The starting design is an 82-residue minibinder against an Lrp/AsnC family transcriptional regulator from a Candidatus Aenigmatarchaeota archaeon. Its second strand pairs with a target strand, while its second helix rests against a helical part of the target. Every structure and binding effect described here is computed, and however plausible, none has been measured.

Target sequence: MLNKKDELILSMLQKNSKYSSREISGKTGIPITTVHNRIKRMEQEGIIKSYSVSVDKEKLGRAVTAYVHIAVTYTKADGTKLSQEEIARNIRKMPEVEECAIVTGTSDIIIKVSATSINDLHNLVINRLREIDGVLSTLTSIVLKNIES

Starting design: MKTEEEKALEILKELQEIAKKLIEEFGEEAYKELSKILQYPLGISLSKTPDAIMLNIYSSPKNKEFQEALFKELEKVLEKHQ

Structure prediction before any mutation:
Amino acid sequence: MLNKKDELILSMLQKNSKYSSREISGKTGIPITTVHNRIKRMEQEGIIKSYSVSVDKEKLGRAVTAYVHIAVTYTKADGTKLSQEEIARNIRKMPEVEECAIVTGTSDIIIKVSATSINDLHNLVINRLREIDGVLSTLTSIVLKNIES
Amino acid sequence: MKTEEEKALEILKELQEIAKKLIEEFGEEAYKELSKILQYPLGISLSKTPDAIMLNIYSSPKNKEFQEALFKELEKVLEKHQ
């Protein structure tokens, strides 16, 4: 269980992982050595799994974002059972797929994808996803505008 | 000045008109098969969440050629409205 100090340190790192212990200490009032030791402990305990960056996809030429809702079958025509987890894992391997979740509701799997063009998105949805055994149909929600909060 | 919502509605209307014309190319019978499985006319709609305005396009094996044509036209429509 994280205490209040740990949660505050973690929230700052989630906003910007390049914050130093000194910067966190200055903003939180927690002594620098305490910040350092708590971060180190959270890393050792696996609470902090990794550090990553957030990128501007448009500046990388990946201007097309879409959410694809995927319906899958649980049984092949020959009676062989298919695992949703295995299907999702195979979908997640695709480089355009940023997120992949098994969900409840009207669809079985939702993915978030990033593509360089509508043509690349079309090829992903119409051709490549259907090569994965178990995929029946898709509903593609292409982001026209992100709404900043 | 057009709002982002007004712009998105224009994109939807243009794409729906294009889809209607593509049905003439692929035949009314192909459209009847498609309409049995779609919840939306032509399989195209808009949605708005707190985070985004989205254009929704349904795809299945039974409408692959229609969808390929539609996606090619979509690229042109989006470029027009950049």

Binder residues 51 to 59 form backbone hydrogen bonds along target residues T138 to I147, and the second helix covers target I118, H122 and I126. Swaps are always in the binder, and each round is compared with the current lead, initially this design.

## Round 1

What do I57V, Y58F, P61S and K64E do together? The variant underperforms in silico. On the strand, V57 and F58 preserve the contacts with target T140 and S137. Loop residue S61 only grazes target R130, where proline packed, and helix residue E64 loses the hydrogen bond to target N127 and most contact with I126. These losses may explain the drop.

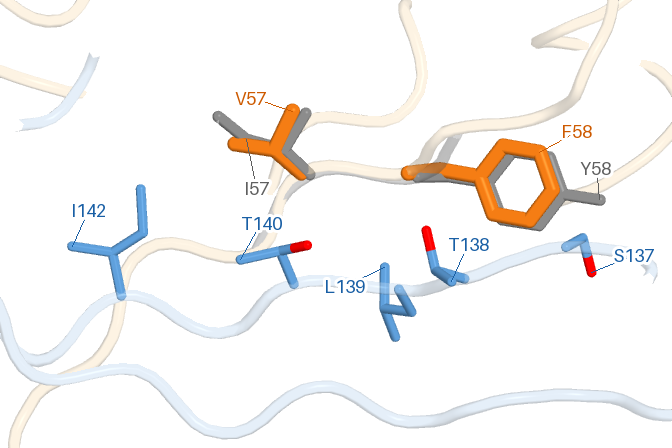
I57V and Y58F near target S137 and T140, with old side chains gray, new ones orange and target residues blue. Dashes in these pictures mark polar contacts in a single prediction; a bond that most other predictions lack is treated as absent in the text.

## Round 2

How do E4K, L55I, Y58F and S60T fare? They score far below the current lead, with no reliable placement on the target. In the first helix, E4 lies against target K145, so lysine could bring charge repulsion. Isoleucine also reshapes the strand side chain that packs on target L144, but neither effect is isolated.

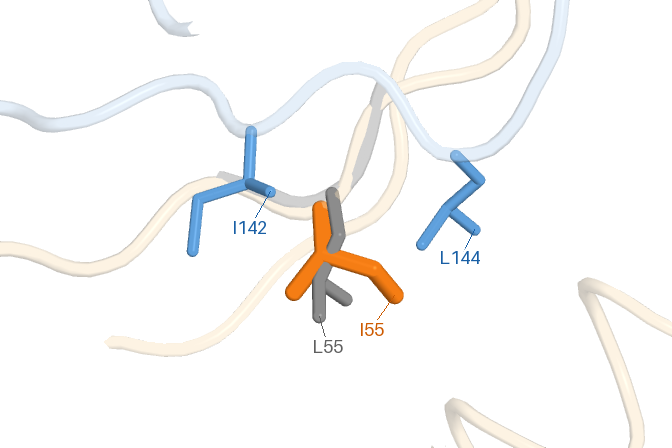
L55I beside target I142 and L144.

## Round 3

What follows from M54A, N56T, Y58R and S60T? Predicted binding is much weaker, and the complex is uncertain. Strand residue M54 normally packs against target Y67, S141, I142 and V143, while N56 hydrogen-bonds to target S141. Alanine probably leaves that patch uncovered, though the other swaps may contribute.

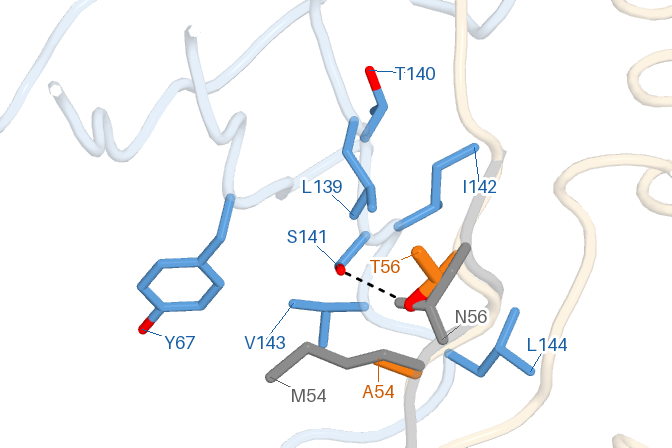
M54A and N56T near target Y67, S141 and V143.

## Round 4

What happens with I57K alone? The variant is expected to be a much weaker binder, and it has no dependable pose. I57 pairs with target T140 through its backbone. Lysine could make that bond too, so the likely trouble is a charge replacing a hydrophobic side chain that favors strands.

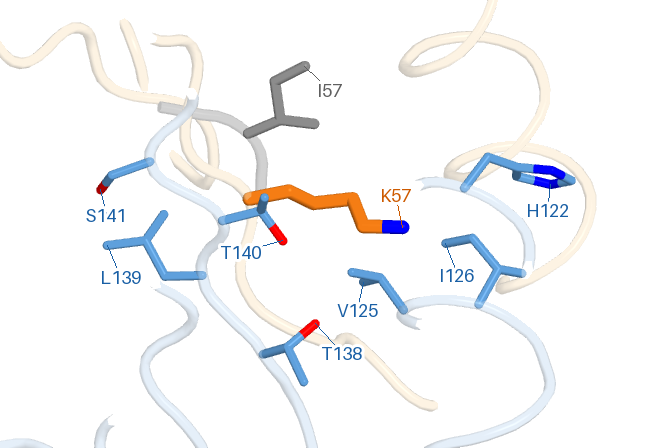
I57K laid onto the earlier design's pose, near target V125, I126 and T140.

## Round 5

What about A8L, in the first helix? It scores far below the current lead and cannot be placed with confidence. A8 only brushes target L144, so lost contacts explain little. Leucine may be too large for the space.

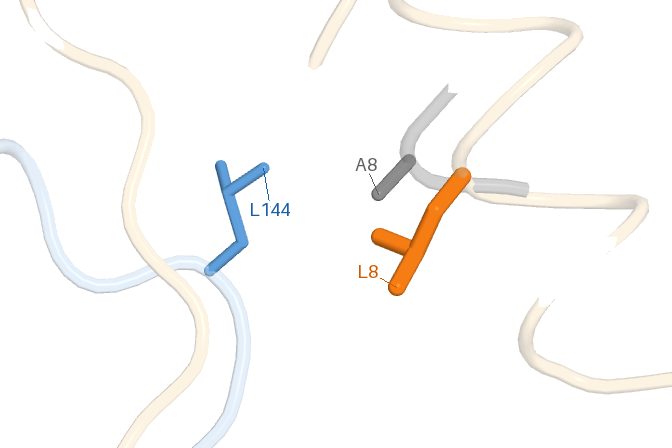
A8L beside target L144.

## Round 6

Where do E4K, M54A, N56S and S60N take the design? It underperforms badly in silico, leaving the binding arrangement unclear. At stake are E4's contact with target K145, M54's hydrophobic packing, and hydrogen bonds from N56 and the S60 backbone to target S141 and R130. E4K and M54A recur from earlier rounds, again inseparable from their companions.

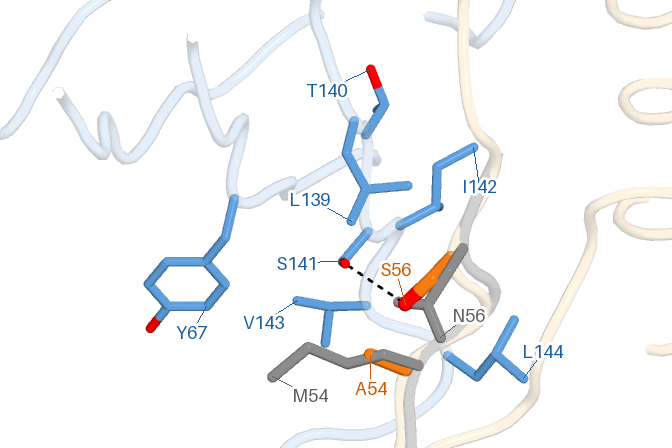
M54A and N56S near target Y67, S141 and V143.

## Round 7

How does L55R fare on the strand? It is predicted to bind far more weakly, with no trustworthy pose. L55 pairs with target I142 and packs against L144. A long, charged arginine is probably a poor partner for these hydrophobic residues.

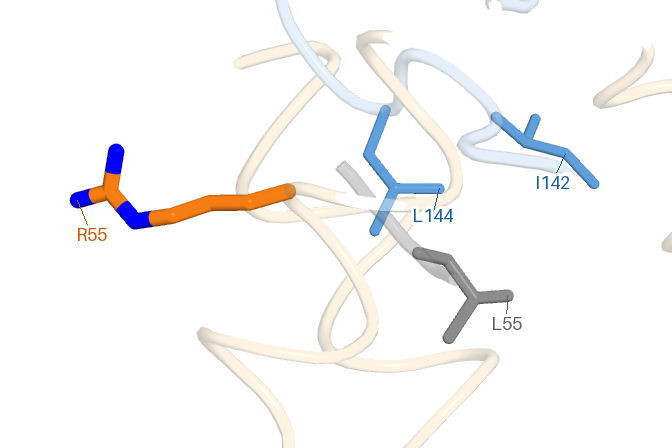
L55R laid onto the earlier design's pose, beside target I142 and L144.

## Round 8

What does Y58N do at the end of the strand? It outperforms the starting design in silico and becomes the current lead. Tyrosine packed on target S137, whereas asparagine hardly reaches T138. The neighboring binder residue S59, however, gains hydrogen bonds to target T138, although K64 loses its bond to target N127. The small polar side chain may let the following loop settle more closely.

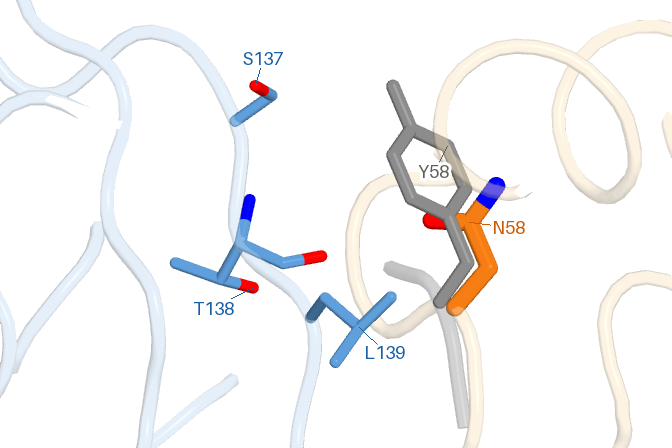
Y58N near target S137, T138 and L139.

## Round 9

What comes of P61Y, in that loop? It scores about level with the current lead and is not kept. Proline and tyrosine both hydrogen-bond to target R130 through the backbone, which may explain why the side chain matters little here.

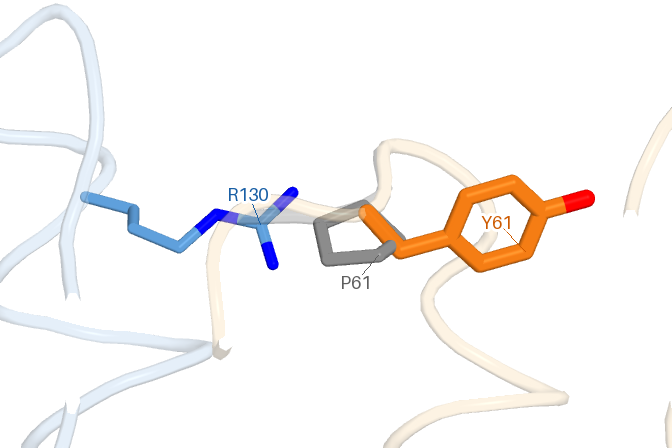
P61Y beside target R130.

## Round 10

And N58L? This variant is expected to be a far weaker binder. Leucine packs on target L139, but binder S59 loses the hydrogen bonds to target T138 that arrived with asparagine. Like tyrosine, leucine appears to offer packing at the expense of more valuable polar contacts next door.

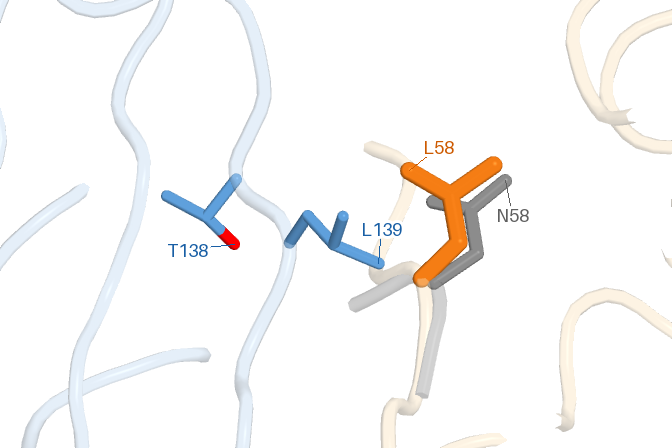
N58L near target T138 and L139.

## Round 11

How do I53V, L55E, K64M and L74N work together? The combination scores far below the current lead, and its position is unresolved. Strand residues I53 and L55 ordinarily pack on target K145 and L144, and helix residue L74 on target I118. Making two of these polar plausibly weakens both parts of the interface, though individual effects are unknown.

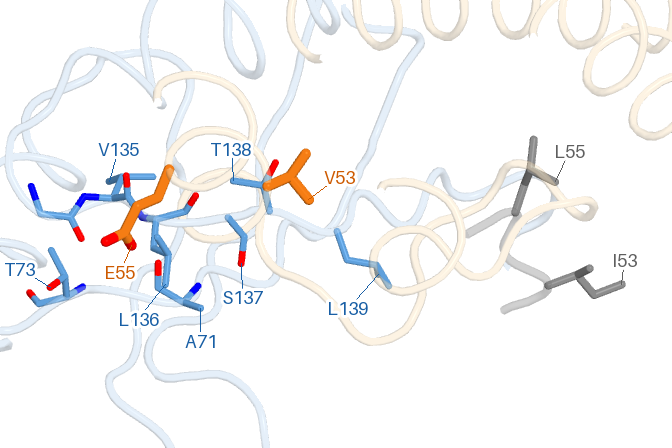
I53V and L55E laid onto the earlier design's pose, near target A71, T73 and G134 to L139.

## Round 12

What does K64R bring to the second helix? It is predicted to bind more weakly. Lysine now only skims target I126 and N127, while arginine packs on the first and hydrogen-bonds to the second. But its positive charge sits near target R130, and binder S59 and S60 lose contacts with target S137, T138 and T140. Repulsion and a disturbed loop may outweigh the gains.

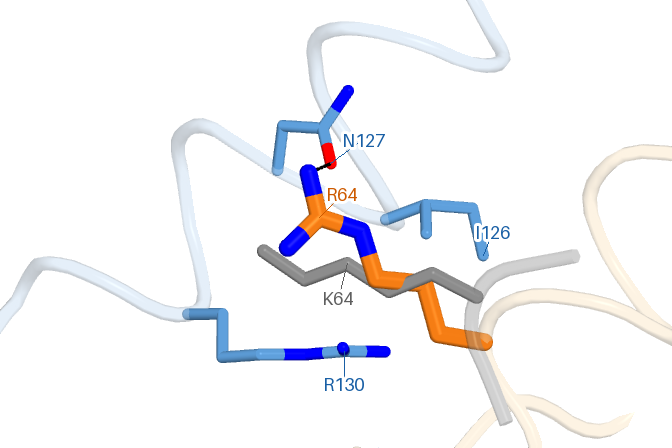
K64R near target I126, N127 and R130.

## Round 13

How does the strand respond to L55A? The design underperforms heavily in silico, with no credible pose. Alanine adds no charge but removes most of the side chain that meets target L144. Together with L55R, this suggests a need for substantial hydrophobic bulk.

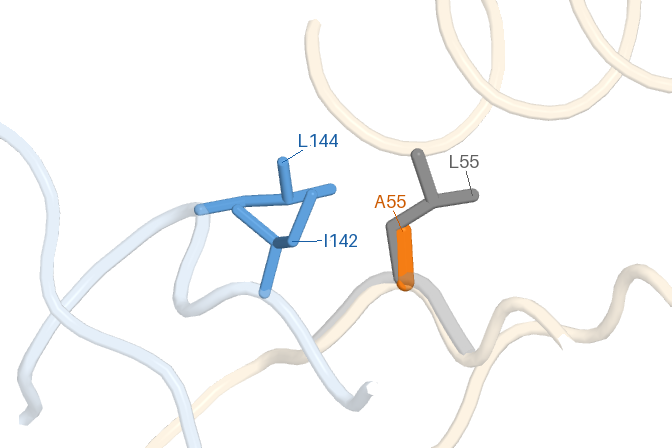
L55A beside target I142 and L144.

## Round 14

What do I37F, P50E, P61F and E68R produce? The variant is expected to be a stronger binder, and all four swaps enter the current lead. Loop residue I37 packed on target S137 and L139; the broader phenylalanine also reaches H69, I70, A71, S107 and T138. On the helix, R68 adds target I126 to the existing H122 contact, and binder Q67 shifts from target I126 to hydrogen-bond with H122. Contacts at loop positions 50 and 61 are unchanged. The wider packing may drive the gain, but no single swap can be credited.

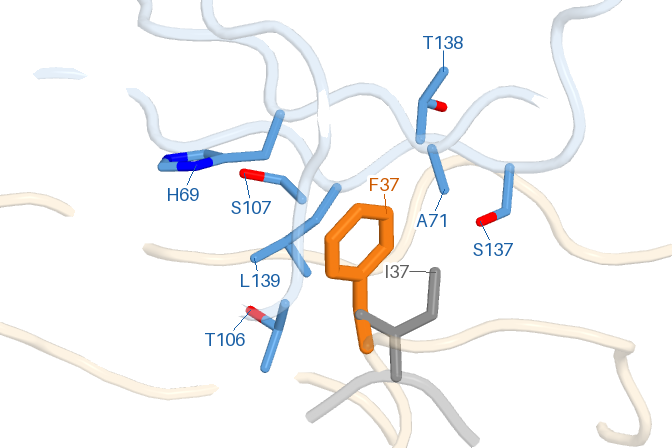
I37F near target H69, A71, S107, S137 and L139.

## Round 15

What is the effect of M54Y on the strand? Predicted binding is about unchanged, so methionine stays. Tyrosine retains target Y67, S141 and V143 but loses I142, while binder I53 and E75 gain contacts with target L144 and I118. Either large side chain seems able to cover this patch.

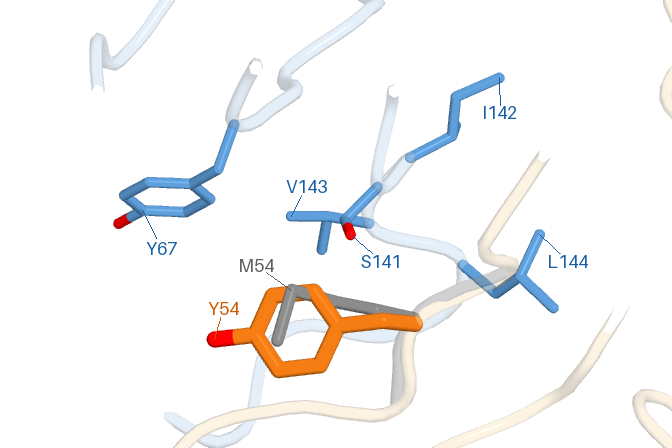
M54Y near target Y67, S141, I142 and V143.

## Round 16

How do I53F, S59Y, F61W and E75W fare? They score far below the current lead, and no convincing complex emerges. Every swap adds bulk. S59Y is a natural suspect, since serine's small hydroxyl group hydrogen-bonds to target T138 and T140, but crowding at target K145 or I118 could also matter.

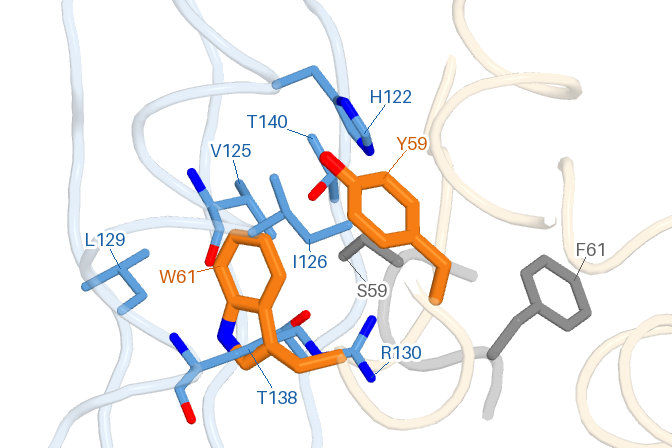
S59Y and F61W laid onto the earlier design's pose, near target R130, T138 and T140.

## Round 17

What happens with D51F, just before the strand? Much weaker binding is predicted, and the pose is in doubt. D51 bonds to target I147 only through the backbone, so its contacts do not explain the result. Aspartate may help shape the loop.

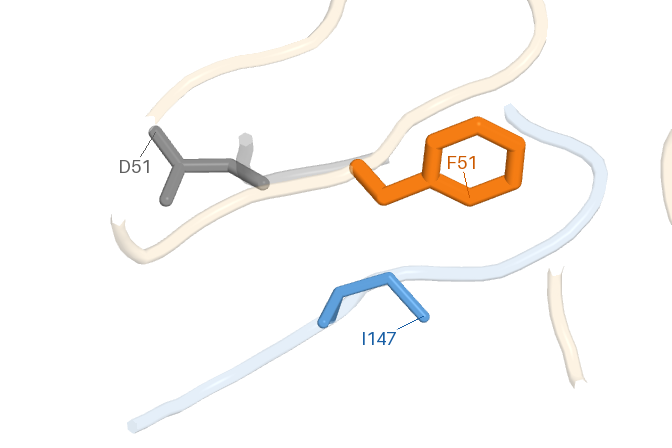
D51F beside target I147.

## Round 18

What does R68D do on the second helix? It underperforms in silico, so arginine stays. Aspartate hydrogen-bonds to target H122 but gives up arginine's packing on H122 and I126. Farther away, binder F37 loses target H69, I70 and A71, suggesting that the shorter side chain alters how the binder sits.

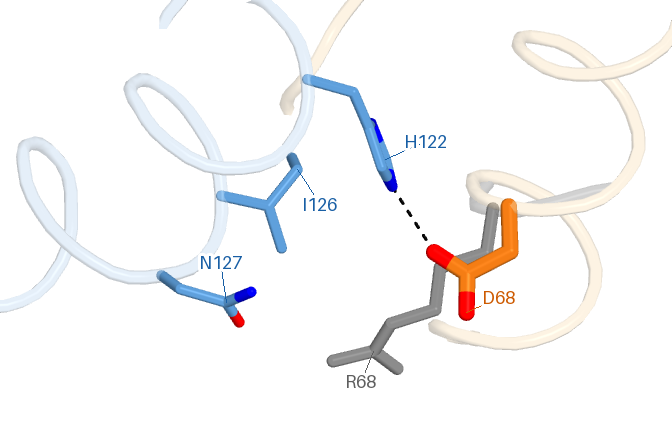
R68D near target H122, I126 and N127.

## The final design

The best design overall comes from round 14. It carries I37F, P50E, Y58N, P61F and E68R, has a confidently modelled interface, and is predicted to bind far more tightly than the start.

Final sequence: MKTEEEKALEILKELQEIAKKLIEEFGEEAYKELSKFLQYPLGISLSKTEDAIMLNINSSFKNKEFQRALFKELEKVLEKHQ

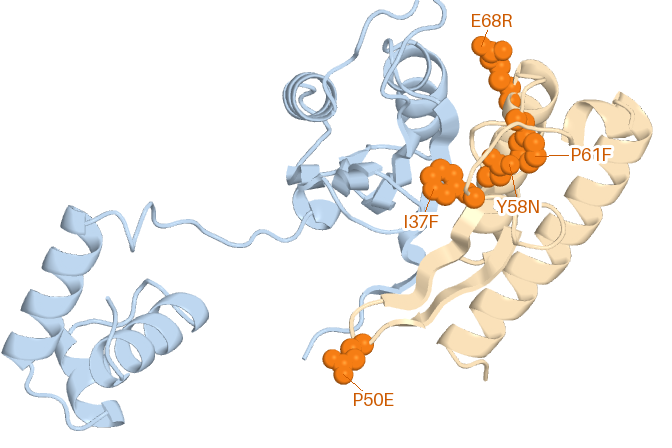
The whole final complex, with the target pale blue, the binder pale orange and side chains that differ from the start as orange spheres.

## What this target wants

The predictions favor a binder strand paired along target T138 to I147, with hydrophobic side chains at binder positions 55 and 57 and methionine or tyrosine at 54. They prefer asparagine at 58, apparently because it lets S59 hydrogen-bond to target T138. Position 61 accepts proline or an aromatic residue.

Around this strand, the best model has F37 spread over target H69, A71 and L139, and the long R68 lying against target H122 and I126, though both arrived in a combined swap. Hydrophobic F71, L74 and L78 cover target I118.

The predictions argue against positive charge at binder positions 55 or 57, alanine at 55, leucine at 8 or 58, phenylalanine at 51, arginine at 64 and aspartate at 68. A new contact appears to help only when it leaves the strand pairing and the neighboring loop's hydrogen bonds largely intact.